Nanobody mutations at the surface of a WxcM-like protein

The target is a bacterial WxcM-like domain-containing protein, and the sequence used may cover only one of its domains.

Target sequence: MKPIPKHSDERGFLIEFLREDENILNFKGQVYASTISPGDIRGNHYHNEKTEIFCVLKGKLKVLIQNINSNKVDEFILDGNKEDLDRLLVPPKFAHTFTNIGNEEVILLAWGNKVHNHEDPDQYEFIIKKQ

Starting nanobody (VHH, 121 residues): EVQLVESGGGLVQPGGSLRLSCAASGSTSNIIRTAWYRQAPGKGRELVAGIILGLDPNYADSVKGRFTISRDNAKNTLYLQMNSLRPEDTAVYYCAFGDLGIDPGSDMKYWGQGTLVTVSS

Folding the sequences together gives this model.
């Protein structure tokens, strides 16, 4: 996905996370945010039906991604200090693991095309082996 | 590597129909984006229709209701059904495939050579 600009001034910044005119999304589902303390890990799972888009607003996050039907592991860095913030799309059946590799709390913004169902969360454990 | 070969272009009258095919070969396990683009003479390349894995198809406003994108995973082939064709649909049509990569300049990694569609009386 194309990076998005940070519109900054002395008061802070604004981002347009997802826009209807990008012709990528139908905007059904949910948006959520989560925080990750330095050195902590989140994820270690995949979804069978859900697609998610991630953006880091603060801190530095290492992301490992693996198609569960492949041995190939891809690595991405999501860095909230860039002027243009990267967005990472994770489709169904791609396992993902997030590690805070910086010294500050990470703020992770996410959209998913399905609402979380607590009784059937569409979440399956998968631990990515990184060399 | 992925190789893409388009077919199905040609000359058609306004109001007619064509079906474009894009046959993919090679390893596609990390391909998550598939799309048709077009480039009219003297213009930039524009997105026509796309499928992102796990999301509904999307369409440029100019083709909504007339064009349908679909993928046959068993044949590893992307299709574009073009109905109610207009002279302004005249262009070279390209299929494109993309992986997970974060690329500021492009979401697509692999491109076909293109197939010409001419809509003319």
């Amino acid at each position: 996905m194309k990076p998005i600009p940070k519109h900054s001034d002395e008061r802070g910044f604004l981002i347009e996370f997802l826009r209807e005119d990008e012709n990528i999304l139908n905007f059904k589902g949910q948006v959520y945010a989560s925080t990750i303390s330095p050195g902590d890990i989140r994820g270690n799972h995949y979804h069978n039906e859900k697609t998610e888009i991630f953006c880091v607003l603060k801190g530095k996050l290492k992301v490992l991604i693996q198609n569960i039907n492949s041995n190939k592991v891809d690595e991405f860095i999501l860095d909230g200090n860039k002027e243009d913030l990267d967005r990472l799309l994770v489709p169904p059946k791609f396992a993902h693991t997030f590690t805070n590799i910086g010294n500050e709390e990470v703020i992770l913004l996410a959209w998913g095309n399905k609402v979380h169902n607590h009784e059937d969360p569409d979440q399956y454990e998968f631990i990515i082996k990184k060399q | 590597e992925v190789q893409l070969v388009e077919s199905g272009g040609g000359l058609v009258q306004p109001g007619g129909s064509l079906r474009l095919s894009c046959a993919a070969s090679g390893s596609t396990s990390n391909i998550i984006r598939t799309a048709w683009y077009r480039q009219a003479p003297g213009k930039g390349r524009e997105l026509v229709a796309g499928i992102i894995l796990g999301l509904d198809p999307n369409y440029a406003d100019s083709v909504k209701g007339r064009f349908t994108i679909s993928r046959d995973n068993a044949k590893n082939t992307l299709y574009l059904q073009m109905n109610s064709l207009r002279p302004e649909d005249t262009a070279v049509y390209y299929c494109a495939f993309g992986d997970l990569g974060i690329d500021p300049g492009s979401d697509m990694k692999y491109w076909g050579q293109g197939t010409l569609v001419t809509v003319s009386s």

The site combines hydrophobic strand residues of the target, including I65, F76, L88, L89, F94 and W111, with loop residues such as M1, N23, T51, P91 and N113. The target's N67, S70, K72 and D74 form a polar patch. All three nanobody binding loops, CDR1 to CDR3, reach the site. Numbering is sequential along each chain and follows no antibody scheme.

All structures and binding outcomes here are predictions, with no affinity measurements behind them. Each design mutates the nanobody and is compared with the baseline, the best design up to that point.

Design 1. The variant with I to A at position 32, L to T at position 53 and G to T at position 101 is predicted to be a much weaker binder than the starting baseline. No reliable pose emerges. In the baseline, I32 of CDR1 rests against the target's P91 and F94, L53 of CDR2 also meets P91, and G101 of CDR3 grazes the target's M1 and F76. Smaller side chains at 32 and 53 may leave hydrophobic surface uncovered, but the three effects cannot be separated here.

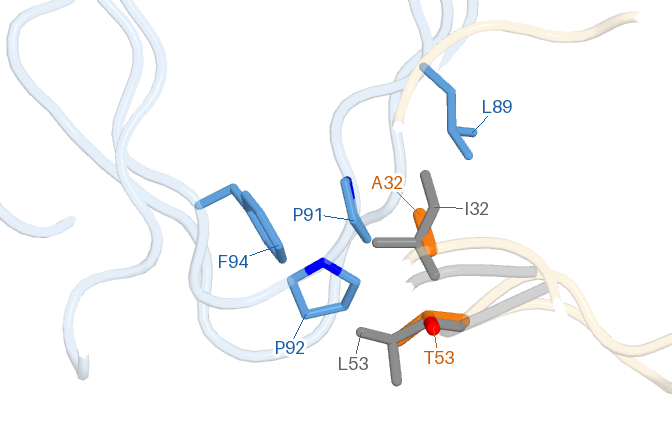
The mutations at positions 53 and 32 near target L89, P91, P92 and F94, with old side chains gray, new ones orange and target residues blue. Each close-up shows one of several predicted models, with close polar atoms joined by dashes; a bond that most other predictions lack is treated as absent in the text.

Design 2. Upon mutation of L to I at position 100, the complex is predicted to form more readily, and this design becomes the baseline. In CDR3, L100 touches the target's I65, F76 and F94, whereas I100 keeps only I65 and F94. The nanobody's N58 also loosens against target N23. These contacts do not explain the gain, though isoleucine's shape may suit the hydrophobic patch better.

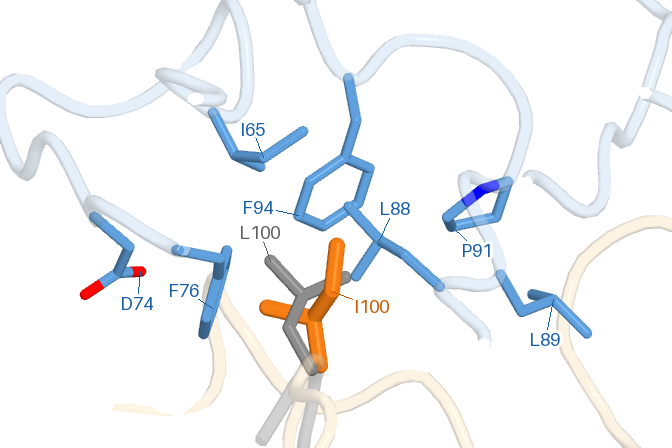
L to I at position 100, with target I65, F76, L88 and F94.

Design 3. What S to D at position 29, N to I at position 58 and S to T at position 106 together do to predicted binding is essentially nothing, so the baseline stays. In CDR1, D29 retains the backbone hydrogen bond to target N67 and adds contact with S70. Position 58 only brushes target N23 before and after, and position 106 has no lasting contact. The nanobody's P104 loses target P3. Small gains and losses may cancel.

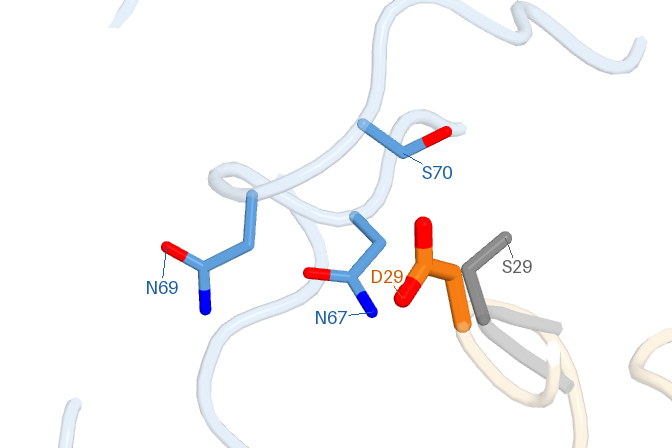
S to D at position 29, with target N67, N69 and S70.

Design 4. The variant with I to G at position 102, set against the baseline, is a weaker predicted binder. I102 in CDR3 lies against the target's F76, D86 and L88, and glycine keeps no stable contact there. Losing a hydrophobic side chain and loosening the loop probably outweigh the renewed contact between the nanobody's N58 and target N23.

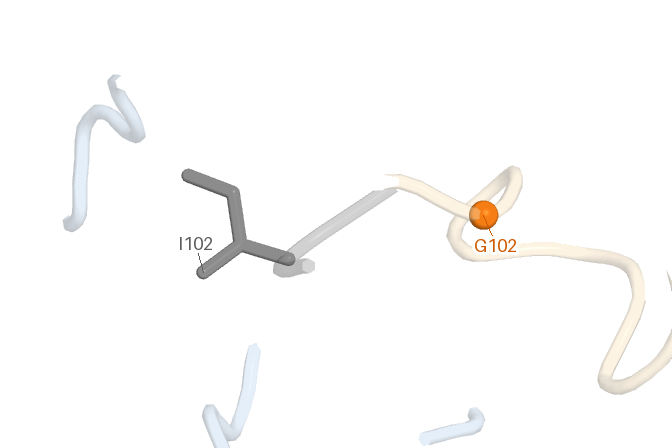
I to G at position 102, with the old binder laid onto the new pose and no target residue close enough to draw.

Design 5. With S to R at position 29, the complex is expected to form less readily. R29 keeps the backbone hydrogen bond to target N67 and adds a bond to the backbone of N69. However, the nanobody's N30 loses its hydrogen bond to target D74, and its I102 loses target L88. The long, charged side chain may disturb how the neighbouring residue sits.

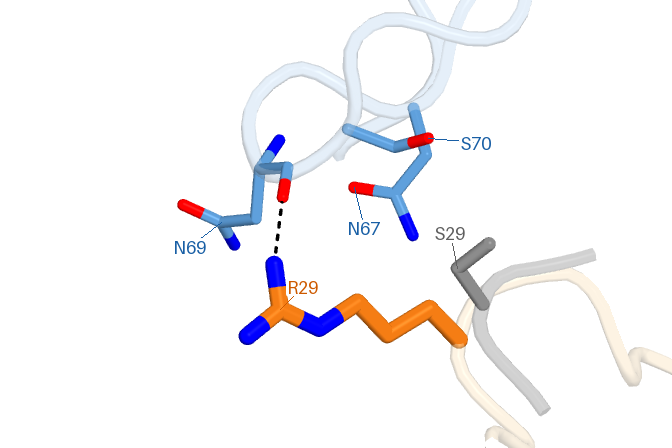
S to R at position 29, with target N67, N69 and S70.

Design 6. The predicted effect of I to V at position 102 is to reduce binding. Valine reaches the same target residues as isoleucine, F76, D86 and L88, so the contact partners do not explain the loss. With one carbon fewer it may fill the space less completely, consistent with the glycine result.

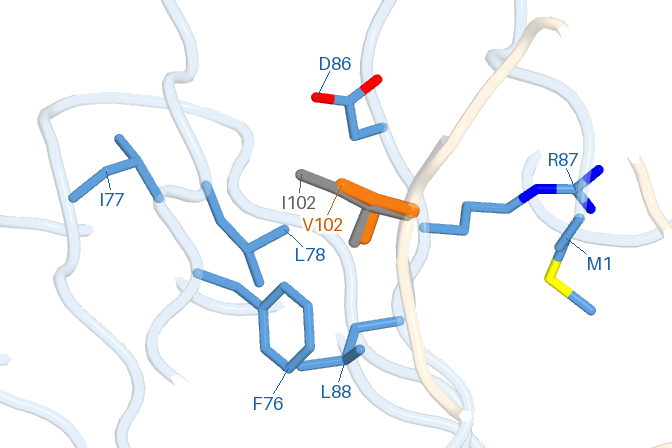
I to V at position 102, with target F76, D86, R87 and L88.

Design 7. The variant with L to I at position 53, L to Y at position 55 and D to G at position 103 is a weaker predicted binder than the baseline. I53 still meets target P91 but lacks the backbone hydrogen bond to T51. Y55 keeps target T51 and W111 while trading N113 for L25, and the nanobody's G54 loses its backbone bonds to target T51 and N113. G103 skims the target where aspartate had no stable contact, and the nanobody's I100 and S106 gain contacts. The lost CDR2 hydrogen bonds are a plausible cause, though no single mutation can be blamed.

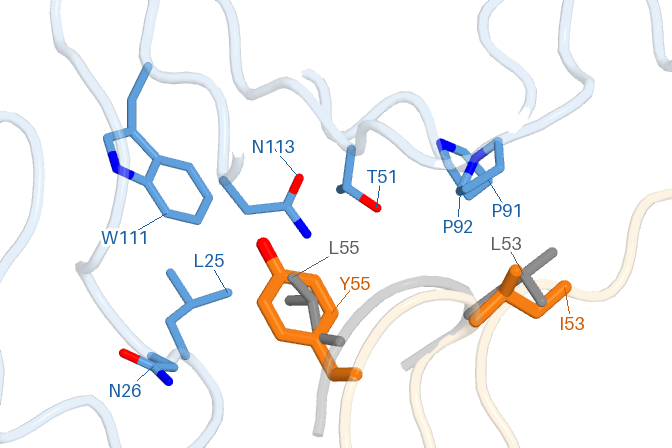
The mutations at positions 55 and 53, with target L25, T51, P91, W111 and N113.

Design 8. Upon mutation of S to P at position 29, G to P at position 54 and I to L at position 100, the complex is predicted to form far less readily, and its pose is uncertain. In the baseline, the backbone at 29 bonds to target N67, and that at 54 to T51 and N113. Proline restricts the backbone and lacks an amide hydrogen, so it could disrupt either site. L100 also reverses the gain of design 2.

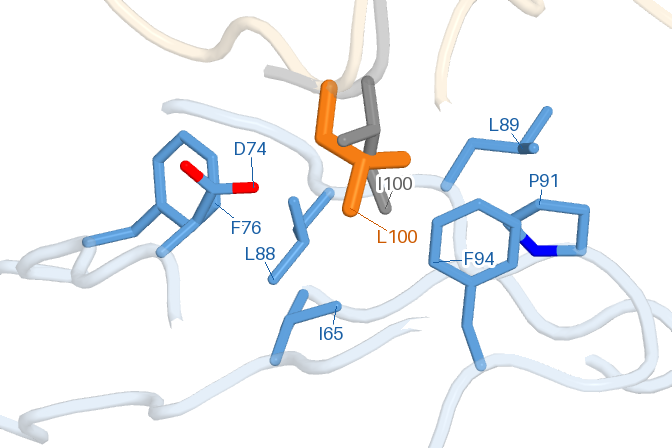
I to L at position 100, with target I65, F76, L88 and F94.

Design 9. What I to A at position 32 does to predicted binding is reduce it sharply. Alanine still touches target P91 but no longer reaches F94, and the nanobody's G54 loses its bond to target T51. New contacts from its I100 to target P91 and its N58 to target N23 do not compensate. Covering the F94 ring appears important, and this mutation alone could account for the large loss in design 1.

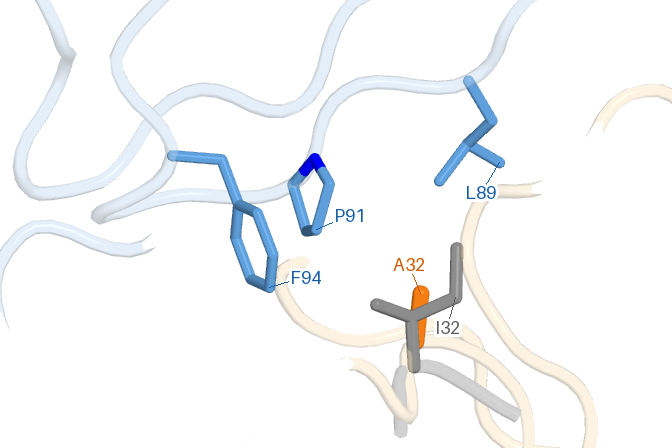
I to A at position 32, with target L89, P91 and F94.

Design 10. The variant with S to D at position 29, N to R at position 30 and G to L at position 105 is a stronger predicted binder and becomes the baseline. D29 keeps the backbone bond to target N67, and now also touches and hydrogen bonds to S70. R30 replaces a hydrogen bond to target D74 with a salt bridge, although it lies against the similarly charged K72. Neither residue at 105 contacts the target consistently. The nanobody's I100 regains target F76, while its G54 loses the bond to target T51. The CDR1 polar contacts plausibly help, but the credit belongs to the three mutations together.

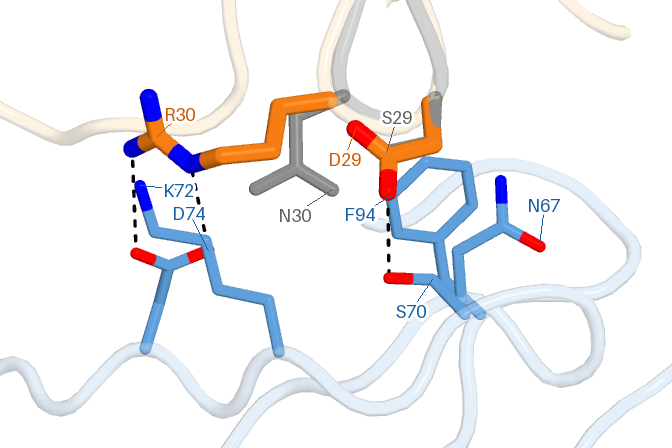
The mutations at positions 29 and 30, with target N67, S70, K72 and D74.

Design 11. With I to G at position 102 on this new baseline, the complex is expected to form less readily. Contact with target F76, D86 and L88 gives way to glancing contact with M1 and R87. The nanobody's D103 gains a salt bridge to target R87, and its I32 and N58 gain contacts, while its D107 loses a bond to the target's M1 backbone. As in design 4, gains elsewhere do not seem to replace the isoleucine.

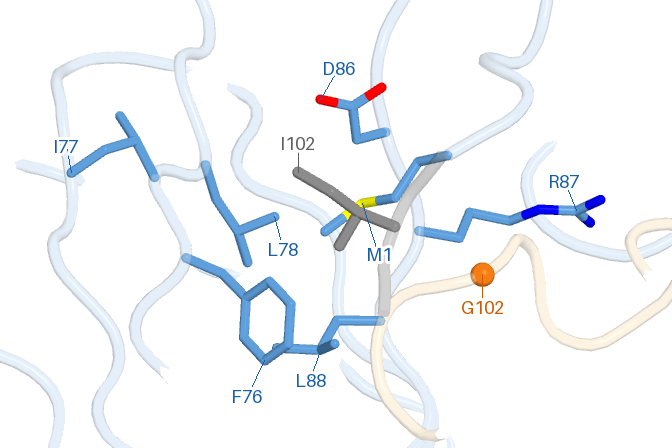
I to G at position 102, with target M1, F76, D86, R87 and L88.

Design 12. The computed effect of N to I at position 58 is to reduce binding. In CDR2, N58 only brushes target N23, whereas I58 sits against N23 and I24, and the nanobody's D56 gains a hydrogen bond to target N26. These added contacts do not explain the loss. A polar residue may suit this edge better, with the cost perhaps masked by the other mutations in design 3.

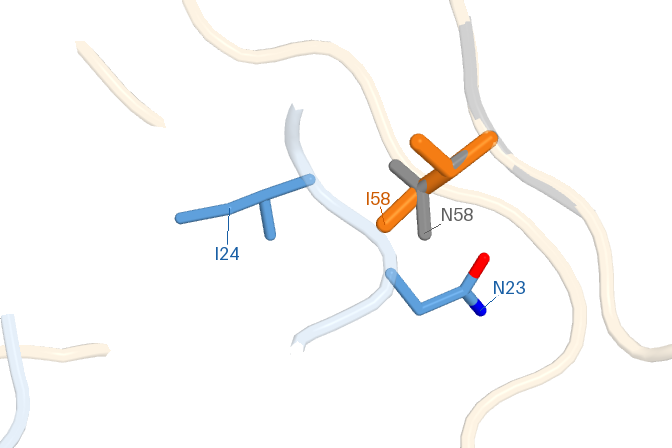
N to I at position 58, with target N23 and I24.

Design 13. The variant with L to F at position 53, G to V at position 54 and N to Y at position 58 is a much weaker predicted binder, with no dependable pose. In the baseline, the backbones of L53 and G54 bond to target T51 and N113 respectively, and N58 lies at the margin near target N23. All three replacements are bulkier and may jointly crowd CDR2 out of this close fit.

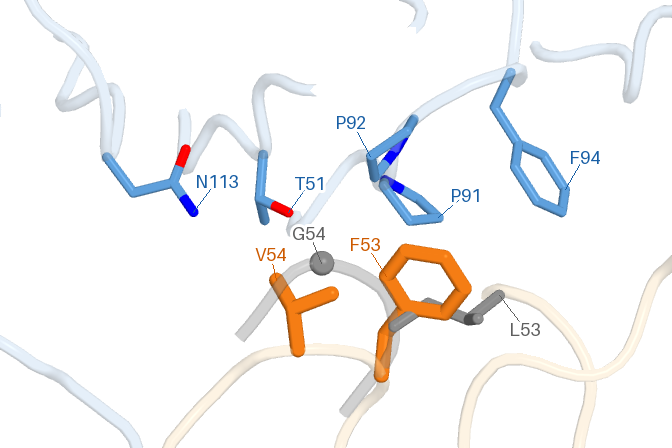
The mutations at positions 53 and 54, with target T51, P91, F94 and N113.

Design 14. Upon mutation of R to H at position 30, the complex is predicted to form less readily. Histidine, shorter and mostly uncharged, loses the salt bridge to target D74 and only grazes K72. The nanobody's I100 also loses target F94, and its D107 loses the bond to target M1. This suggests that arginine's charge pairing is worth its proximity to K72.

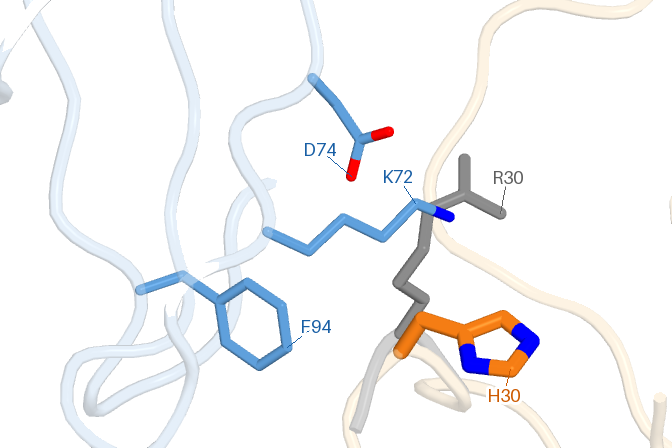
R to H at position 30, with target K72, D74 and F94.

Design 15. What L to V at position 55 does to predicted binding is reduce it. L55 spans the target's T51, W111 and N113, whereas V55 meets only T51 and L25. CDR3 contacts shift too, with gains at target R87 and I24 but losses at F94, L88 and M1. Valine is probably too short to reach the tryptophan. Tyrosine reaches it in design 7, but like valine misses N113.

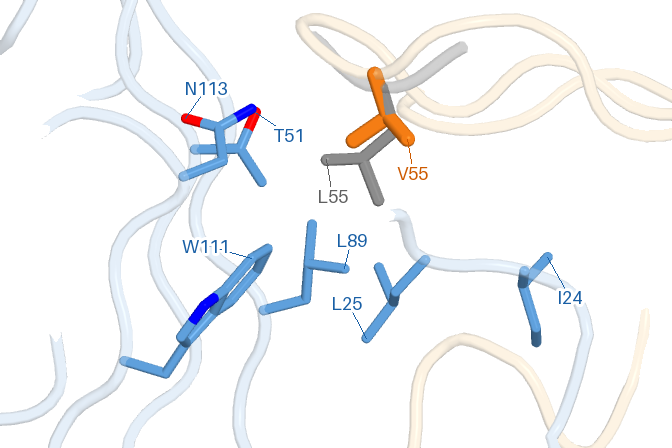
L to V at position 55, with target L25, T51, W111 and N113.

Design 16. The variant with I to V at position 100, set against the baseline, is a weaker predicted binder. Valine keeps target I65 and F76 but loses F94, and the nanobody's I102 loses target L88. Since both leucine and valine fare worse than isoleucine, this patch seems to select for size and branching together.

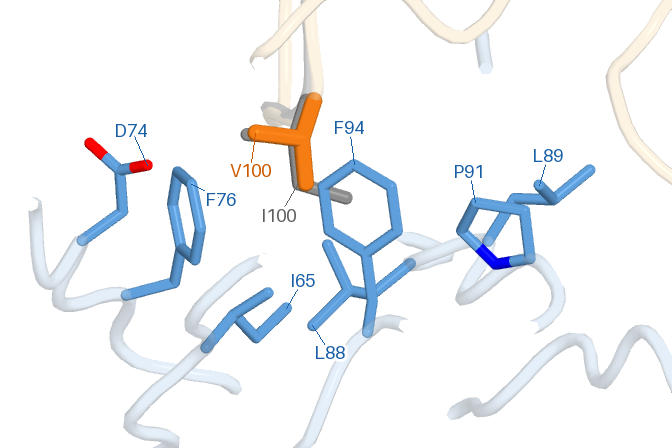
I to V at position 100, with target I65, F76, L88 and F94.

Design 17. With I to L at position 32, Y to Q at position 59 and G to L at position 101, the complex is expected to form far less readily, and the nanobody cannot be placed reliably. In the baseline, I32 covers target P91 and F94, Y59 has no lasting contact, and G101 lies just beside target M1, F76 and L88. Leucine might crowd position 101 or fit poorly at 32, but the cause is unresolved.

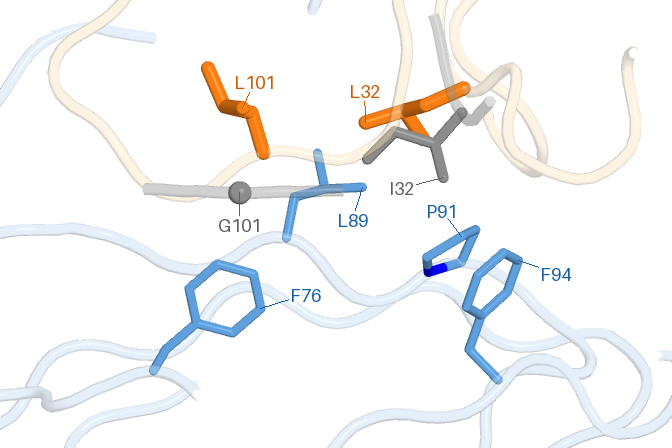
The mutations at positions 101 and 32, with target F76, L89, P91 and F94.

Design 18. The predicted effect of T to M at position 34 is to improve binding, and this design becomes the baseline. Neither residue at this CDR1 position contacts the target consistently, so direct contacts offer no explanation. Methionine may support the binding loops from within the nanobody.

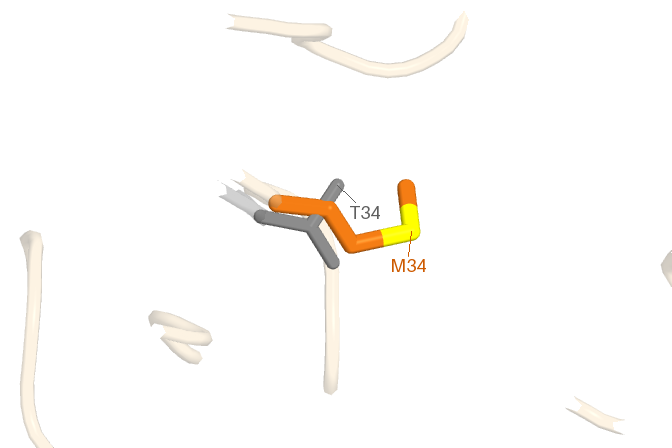
T to M at position 34, with no target residue close enough to draw.

Design 18 is the best overall, carrying D29, R30, M34, I100 and L105. It is predicted to bind far better than the starting nanobody, with a confidently modelled interface.

Final sequence: EVQLVESGGGLVQPGGSLRLSCAASGSTDRIIRMAWYRQAPGKGRELVAGIILGLDPNYADSVKGRFTISRDNAKNTLYLQMNSLRPEDTAVYYCAFGDIGIDPLSDMKYWGQGTLVTVSS

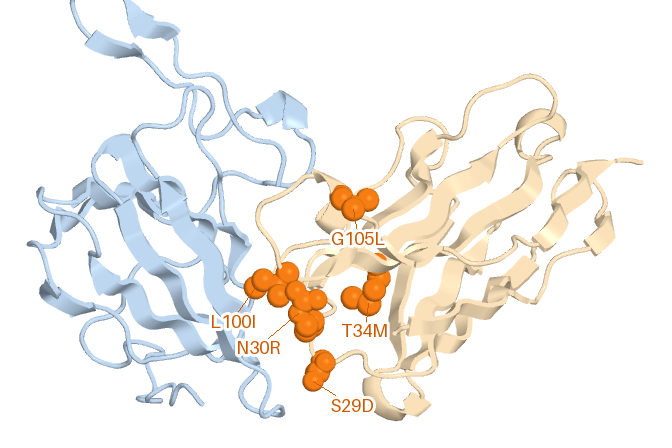
The final complex, with the target pale blue, the nanobody pale orange and side chains that differ from the start as orange spheres.

For this target, the predictions favor a hydrophobic centre built from three nanobody isoleucines: I32 against target P91 and F94, I100 against I65, F76 and F94, and I102 against F76, D86 and L88. Every shortening of these side chains lowers predicted binding, most severely at position 32.

In CDR2, the predictions favor leucine at 55 to reach target W111 and N113, and asparagine over isoleucine at 58. They also support keeping L53 and G54, whose backbones bond to target T51 and N113, although neither is mutated alone. At the polar patch they favor arginine at 30, paired with target D74. Aspartate at 29 fits beside target S70 but has no isolated benefit, and the same lack of evidence applies to leucine at 105. Methionine at 34 is favored without any direct contact.

The changes to avoid, by these predictions, are smaller side chains in the hydrophobic centre, valine at 55, arginine at 29 and histidine at 30. Proline at 29 or 54 and larger residues at 53, 54 or 101 are also suspect, though they appear only in combinations.